Mutations in a minibinder directed at CutA

The target is the divalent-cation tolerance protein CutA from Parasphingorhabdus.

Target sequence: MTGSLSLIYSTFGSEEEARDVAKTLLLEKLIACANHFPAILSQYEYQGKFHEDREFPVLFKTAPELVKPAGERLLGLHSFDTPAVLHWQVEASNPGYEKWLLGQLIKPPR

Starting binder sequence: GEESSESSESEEEAARRRHRRASPAKRALRRRVDAEIARLLRRAENGEDKEEIYRQILEVIEENGPAFKRAQLQ

Structure prediction before any mutation:
């Protein structure tokens, strides 16, 4: 395994939605932790027009085996037409944190 | 006095924000999946085997993943 943990990044149109989605994923044991960040300015073009929006980023932490179902669940929960649901693998430098995080999650079948 | 131009800008902003909202098909699918998962979670609270319940939650998510992706494209 090249990475023992996975991060999922998304942004939401409101703090309320971000908190509700994170709570849902935690209760379903698809993620172990969600880090909420202060609102950011998002700049982008969509359908030929320039936008500037406040968005609320969240970093979700899970296992590589759960990235697919967690991402799919997040996509279904997300209120945006075209939400960013991005992920990458990382290694944990703290084995105690790693053990705790993996212990919070659904154990998929082998 | 900036009263009349205000509503025109608000309507454009509202239209753009509505365009960033999930489709009715996606919202309907979400409601059905959420209800199924909520039923499973209640069974876990009622003392059924939690390991098996969470495995069933994964199955529900995986079974509905393609439909959510199709709804994103429509």
């Amino acid at each position: 395994m090249t990475g023992s943990l996975s991060l999922i990044y998304s942004t939401f149109g409101s703090e309320e939605e971000a908190r509700d989605v994170a709570k849902t994923l935690l209760l379903e044991k698809l993620i172990a932790c969600a880090n909420h960040f202060p609102a950011i300015l998002s700049q982008y073009e969509y359908q030929g027009k320039f936008h500037e929006d406040r968005e609320f980023p969240v970093l979700f932490k899970t296992a590589p085996e759960l990235v697919k179902p967690a991402g799919e669940r997040l996509l279904g929960l997300h209120s945006f037409d075209t939400p960013a649901v991005l992920h990458w693998q990382v290694e944990a430098s703290n084995p105690g944190y790693e053990k705790w995080l993996l212990g919070q999650l659904i154990k998929p079948p082998r | 006095g900036e009263e009349s131009s205000e509503s025109s800008e608000s309507e454009e902003e509202a239209a753009r924000r509505r365009h960033r909202r999930a489709s009715p098909a996606k919202r309907a699918l979400r409601r059905r999946v959420d209800a199924e998962i909520a039923r499973l979670l209640r069974r876990a609270e009622n003392g059924e085997d939690k390991e098996e319940i969470y495995r069933q939650i994964l199955e529900v998510i995986e079974e509905n993943g393609p439909a959510f992706k199709r709804a994103q494209l429509q």

Every structure and binding outcome described here is computed rather than measured.

The first variant changes binder Ile61 to Phe and Gln72 to Ala, both in helix 3. Ile61 rests against target Leu30, Pro69 and Arg73, while Gln72 touches target Leu75 and hydrogen-bonds to the Asp81 backbone. The main point about this pair is that it greatly weakens the predicted interaction. No reliable binding pose emerges. A phenyl ring may be too bulky for the isoleucine site, although the loss of the glutamine could also contribute.

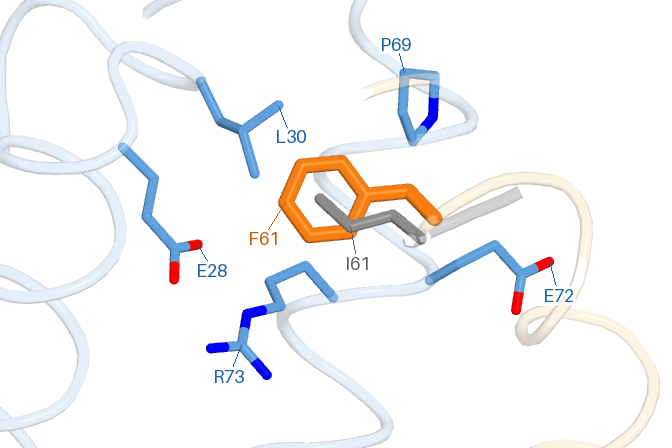
Ile61 to Phe near target Leu30, Pro69 and Arg73, with the old side chain gray, the new one orange and target residues blue. Only one of the repeated predictions is pictured each time, with dashes for its possible hydrogen bonds; the description keeps to bonds found in a majority of the models.

The starting design remains the incumbent, the best so far, and next receives His19 to Trp and Arg21 to Tyr in the loop after helix 1. His19 lies against target Tyr46, and Arg21 only grazes target Ser79, Phe80 and Asp81. These mutations are predicted to leave the binder about as potent as the incumbent, and are not kept. Trp19 spreads across target Tyr44, Tyr46 and His51, and Tyr21 settles on target Ser79 and Phe80, but the added aromatic contact brings no evident benefit.

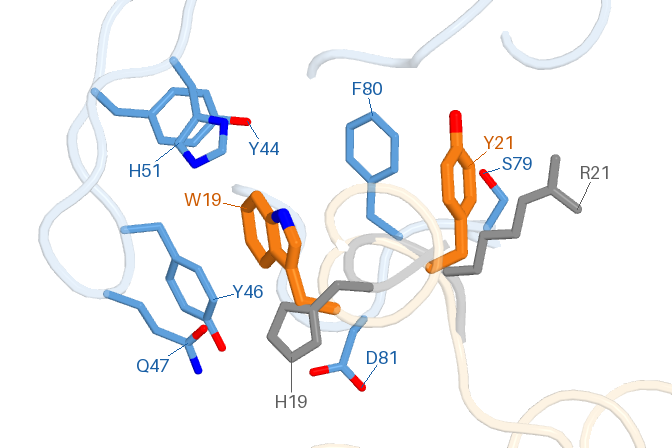
His19 to Trp and Arg21 to Tyr beside target Tyr44, Tyr46, His51, Ser79 and Phe80.

Arg30 to Pro in helix 2 is paired with Leu58 to Asn in helix 3. Arg30 touches target Leu77 and hydrogen-bonds to its backbone, and Leu58 sits among target Leu66, Pro69, Ile106 and Pro108. With these mutations, the binder is expected to bind far less tightly, and it cannot be placed with confidence. Proline probably disrupts the helix, and asparagine puts a polar amide into a nonpolar patch; either could suffice.

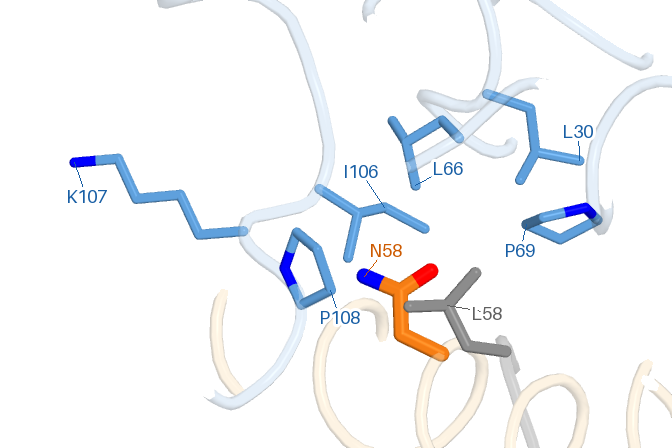
Leu58 to Asn, overlaid on the earlier design's pose, among target Leu66, Pro69, Ile106 and Pro108.

The next variant combines Ala22 to Leu in the loop with Ile37 to Arg in helix 2. Ala22 shares a backbone hydrogen bond with target Ser79, and Ile37 contacts target Glu28 and Arg73. The variant's predicted affinity sinks far below the incumbent's. No dependable pose is available to explain this, but leucine may crowd the loop, and arginine may be repelled by target Arg73.

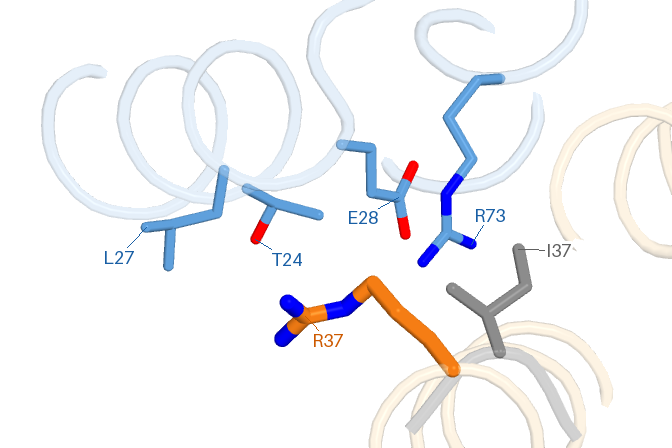
Ile37 to Arg with target Thr24, Leu27, Glu28 and Arg73.

Val33 to Leu and Ile37 to Met both alter helix 2, where Val33 brushes target Arg73 and Ile37 meets target Glu28 and Arg73. When these mutations are made, predicted binding goes down. Leu33 now reaches target Arg73, but Met37 retains only Glu28, and binder Tyr54 loses its contacts with target Leu27 and Glu28. The larger side chains may disturb the fit of their neighbors.

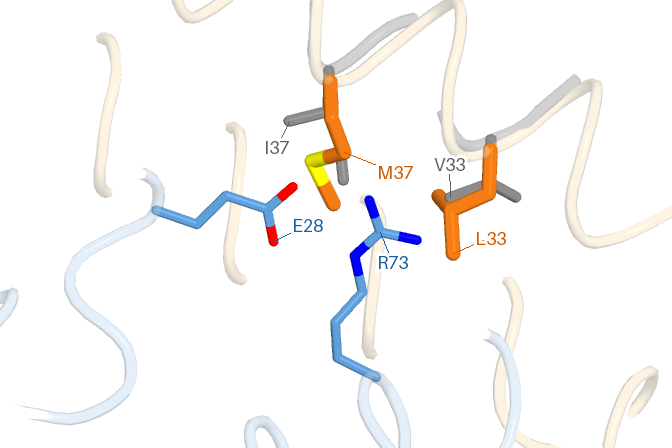
Ile37 to Met and Val33 to Leu beside target Glu28 and Arg73.

Arg18 to His in the loop is tried with Arg30 to Lys. Arg18 has no stable partner, whereas Arg30 both touches and hydrogen-bonds to target Leu77. Modelled binding strength is higher than for the incumbent, and both mutations are carried forward. His18 hydrogen-bonds to target Asp53 and lies against it and Phe80, while Lys30 stays on target Leu77 without the hydrogen bond. The new loop contacts may account for the gain, but neither mutation is tested alone.

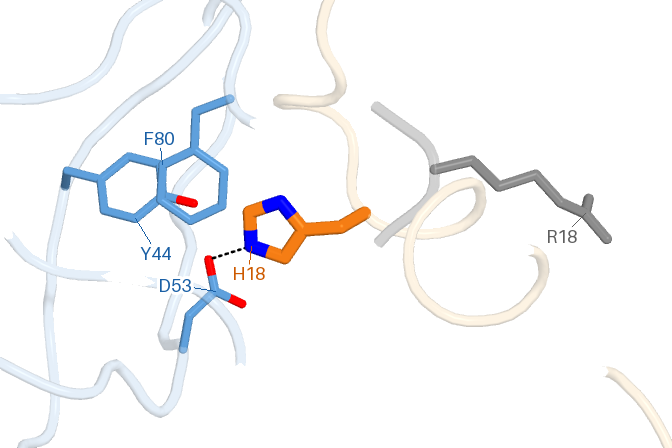
Arg18 to His near target Tyr44, Asp53 and Phe80, with the old binder overlaid on the new pose.

Gly65 to Thr and Gln72 to Met follow in helix 3. Gly65 scarcely reaches target Glu72, and binder Gln72 contacts target Leu75 and the Asp81 backbone. The notable effect of this pair is a stronger predicted interaction, making it the incumbent. Thr65 and binder Ile61 now both press on target Glu72, and Met72 lies against target Leu75 and Asp81 without the former hydrogen bond. Threonine plausibly fills a gap and steadies the helix relative to glycine, while methionine may suit the nonpolar leucine.

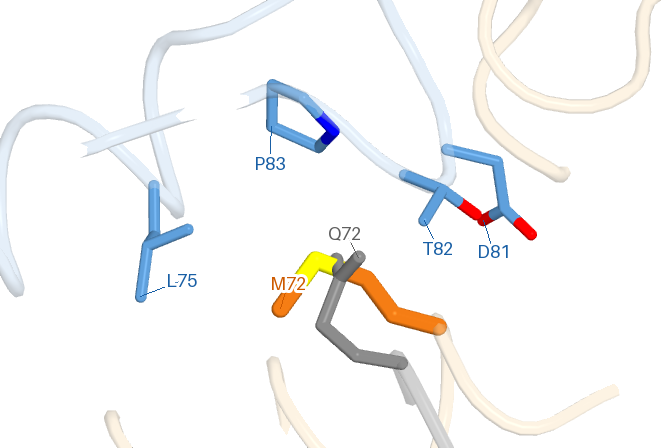
Gln72 to Met with target Leu75, Asp81, Thr82 and Pro83.

Another variant makes Arg21 to Val and Thr65 to Arg. Arg21 skims target Ser79, Phe80 and Asp81, and Thr65 rests on target Glu72. The mutations are predicted to render the binder less potent than the incumbent. Val21 remains peripheral, and Arg65 touches target Glu72 without forming a salt bridge. Binder Ile61 loses that glutamate, although the loop gains contacts with target Asp53 and Thr82. A long side chain may fit position 65 poorly, or valine may alter the loop's shape.

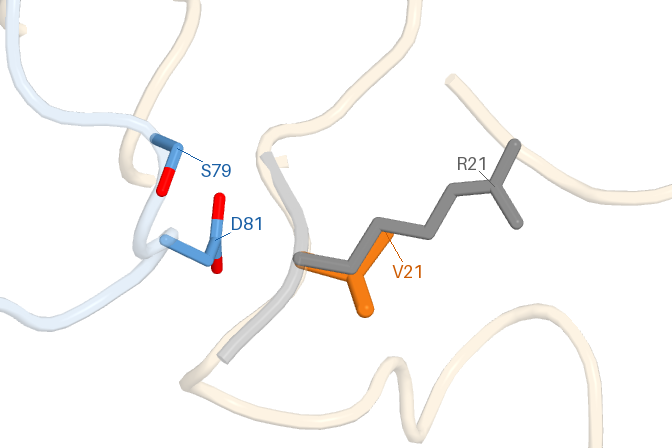
Arg21 to Val beside target Ser79 and Asp81.

Lys50 to Glu and Arg70 to Ala change helix 3 residues that have no persistent contact with the target. With these mutations, the binder is expected to bind more tightly, and both are retained. Glu50 forms a salt bridge with target Lys29, while Ala70 remains without a partner. Replacing a like charge with an opposite one near that lysine is the likeliest explanation, though an effect of Ala70 cannot be excluded.

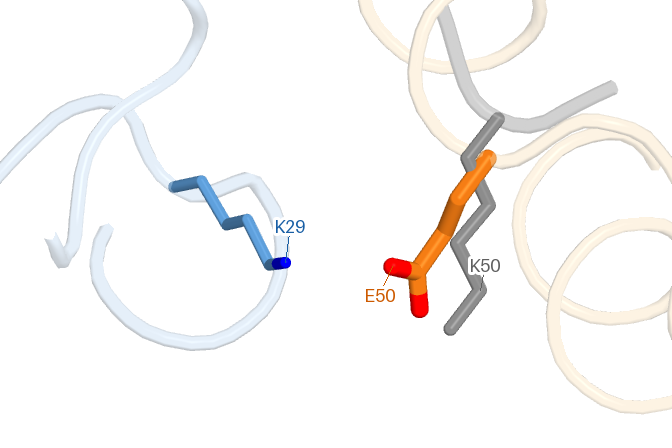
Lys50 to Glu beside target Lys29.

His18 to Arg and Glu50 to Lys restore two starting residues. In the incumbent, His18 no longer holds a steady contact, and Glu50 pairs with target Lys29. The variant's computed affinity falls below the incumbent's. Neither restored residue engages the target, and the salt bridge disappears. This supports a role for the charge pair, although position 18 changes at the same time.

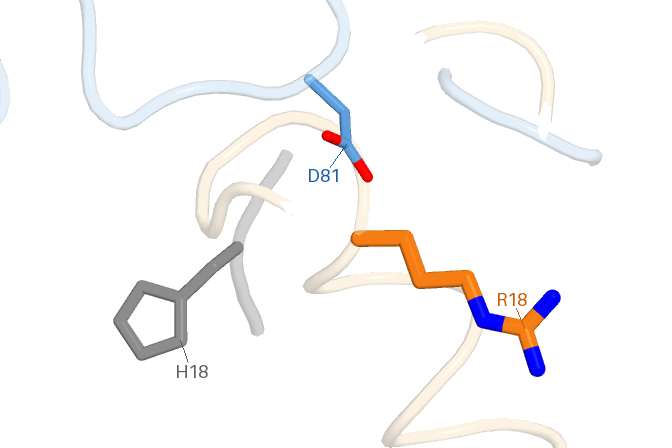
His18 to Arg near target Asp81, with the old binder overlaid on the new pose.

Ser7 to Gly, in a loop near the amino terminus, accompanies Arg55 to Gln in helix 3. Neither old residue contacts the target consistently in the incumbent. When these mutations are made, predicted binding stays about level, and the incumbent is kept. Gly7 remains unengaged, while Gln55 hydrogen-bonds to the backbone of target Lys107 and touches Pro109. Contacts so near the end of the target chain may be worth little.

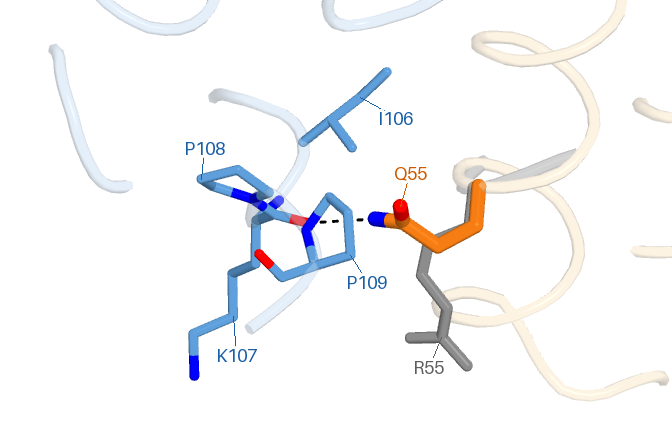
Arg55 to Gln with target Ile106, Lys107, Pro108 and Pro109.

Arg16 to Ala in helix 1 is combined with Tyr54 to Leu in helix 3. Arg16 leans on target His51; Tyr54 hydrogen-bonds to the backbone of target Leu27 and covers Glu28, Lys29 and Ile106. Predicted binding strength is far lower than for the incumbent. Ala16 only brushes target Tyr44 and His51, and Leu54 keeps just target Ile106. Leucine lacks tyrosine's reach and hydroxyl group, which probably matters, but shortening residue 16 may add to the loss.

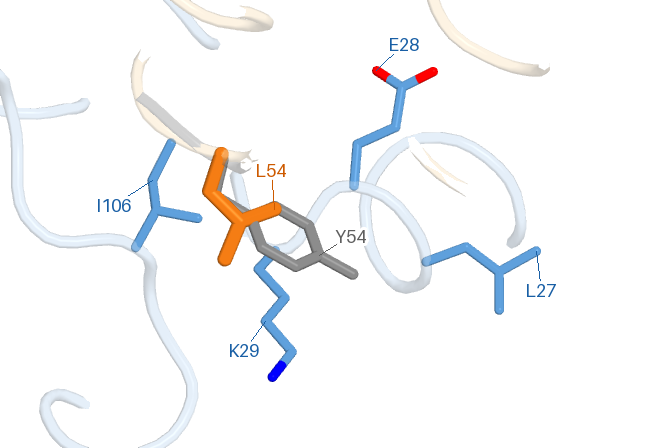
Tyr54 to Leu among target Leu27, Glu28, Lys29 and Ile106.

Ala22 to Val is next paired with Lys30 to Gln. Ala22 bonds backbone to backbone with target Ser79, and Lys30 lies on target Leu77. The key result is a much weaker predicted interaction. Val22 touches target Ser79 without the hydrogen bond, and Gln30 moves to target Gly76. Binder Arg20 and Lys26 also lose their hydrogen bonds to the backbone of target Asp81 and Phe80, respectively. Branched valine may push the loop out of register, though the glutamine could share responsibility.

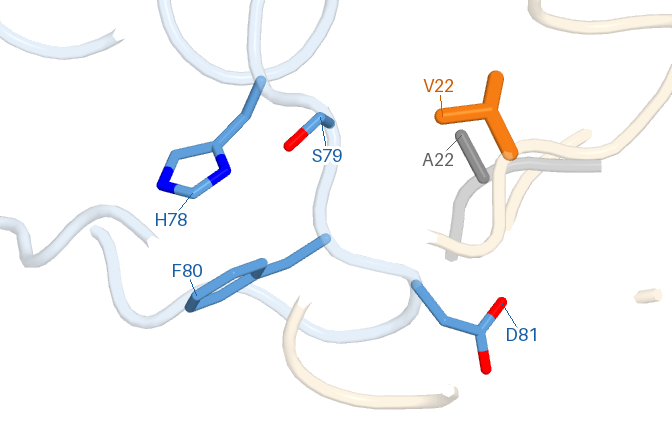
Ala22 to Val beside target His78, Ser79, Phe80 and Asp81.

A further variant carries Arg21 to Asn and Ala71 to Gly. Arg21 makes glancing contact with target Ser79 through Asp81, and Ala71, in helix 3, has no lasting partner. These mutations are predicted to render the binder far less potent. Their own contacts are unchanged and do not explain the result. The backbone hydrogen bond to target Asp81 does pass from binder Arg20 to His19, suggesting a rearranged loop, and glycine may destabilize the helix.

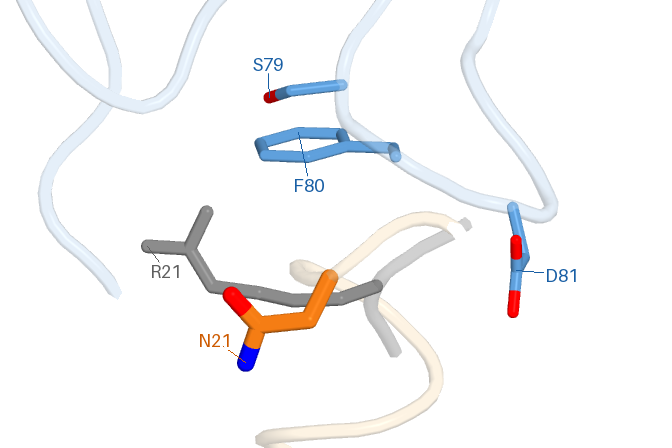
Arg21 to Asn with target Ser79, Phe80 and Asp81.

Ala15 to Tyr in helix 1 is tested with Ile61 to Leu. Ala15 has no regular contact, while Ile61 fits among target Leu30, Pro69, Glu72 and Arg73. With these mutations, the binder is expected to bind much less tightly. Tyr15 finds no partner, and Leu61 keeps only target Leu30 and Arg73. Together with the earlier phenylalanine variant, this suggests that the site depends on isoleucine's shape as well as its hydrophobicity, although neither variant isolates the position.

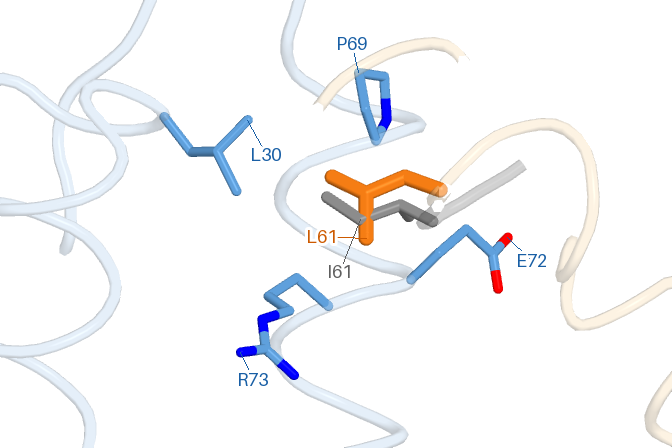
Ile61 to Leu among target Leu30, Pro69, Glu72 and Arg73.

Lys30 to Gln is then combined with Asp34 to Glu in helix 2. Lys30 touches target Leu77, and Asp34 forms a salt bridge with target Arg73. The variant's predicted affinity drops far below the incumbent's. Gln30 stays on target Leu77, but Glu34 merely grazes target Thr24, Glu28 and Arg73. The pose shifts, creating some new packing but separating binder Glu50 from target Lys29. Glutamate's extra length may spoil the pairing with Arg73, though Gln30, common to two poor variants, is also suspect.

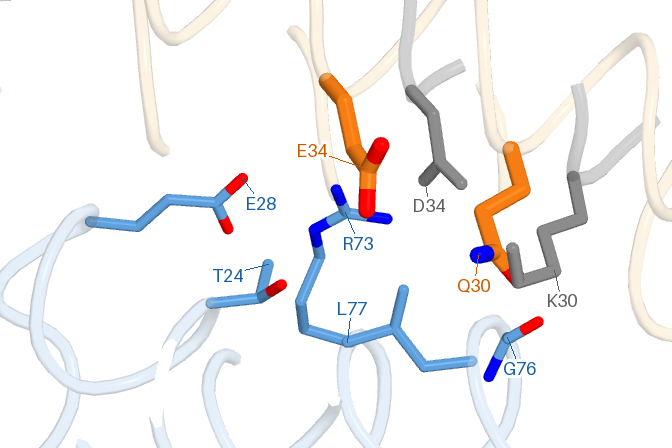
Lys30 to Gln and Asp34 to Glu near target Glu28, Arg73, Gly76 and Leu77.

Arg20 to Phe in the loop is paired with Phe68 to Gln in helix 3. Arg20 shares a backbone hydrogen bond with target Asp81, and Phe68 lies over target Gly76. When these mutations are made, predicted binding goes down sharply. Phe20 preserves the backbone bond and adds contact with target Tyr46, but Gln68 has no stable partner, and binder Thr65 loses a hydrogen bond to target Glu72. Removing the ring from the exposed surface at glycine is a plausible cause, although losing the arginine's charge may also count.

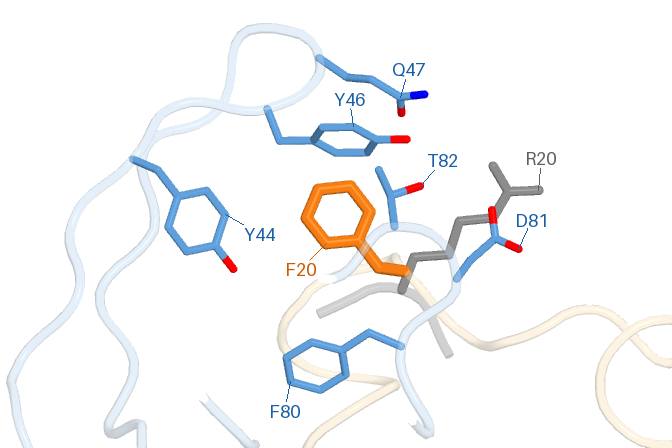
Arg20 to Phe with target Tyr44, Tyr46, Phe80 and Asp81.

The best design overall carries Arg18 to His, Arg30 to Lys, Lys50 to Glu, Gly65 to Thr, Arg70 to Ala and Gln72 to Met. It is predicted to bind far better than the starting design, and its interface is modelled with confidence.

Final binder sequence: GEESSESSESEEEAARRHHRRASPAKRALKRRVDAEIARLLRRAENGEDEEEIYRQILEVIEENTPAFKAAMLQ

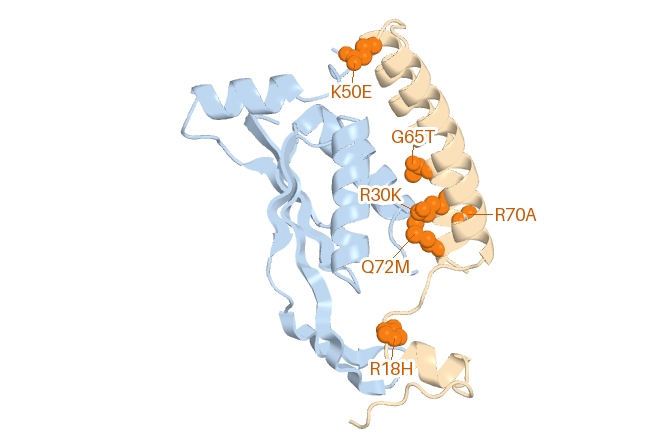
The whole final complex, with the target pale blue, the binder pale orange and side chains that differ from the start as orange spheres.

Because mutations come in pairs, preferences at single positions remain inferences. Along binder helix 3, the predictions favor closely fitted, largely nonpolar side chains: tyrosine at 54 against target Leu27 through Lys29 and Ile106, leucine at 58 against target Pro69 and Ile106, isoleucine at 61 among target Leu30, Pro69, Glu72 and Arg73, phenylalanine at 68 over target Gly76, and methionine at 72 on target Leu75. A compact threonine at 65 suits target Glu72. On helix 2, they favor isoleucine at 37 and lysine at 30. They also favor acids facing the target's basic residues, with binder Asp34 opposite Arg73 and binder Glu50 opposite Lys29.

At target Leu75 through Asp81, the predictions favor preserving the hydrogen bonds that binder Arg20, Ala22 and Lys26 make to the backbone, with a small residue at 22. They disfavor variants that add proline or glycine to helices, put polar residues at nonpolar contacts, or place glutamine at 30, and even conservative exchanges at 34 and 61 accompany large losses. Extra contacts from aromatic residues at 19 and 21, or from glutamine at 55, bring no clear predicted gain.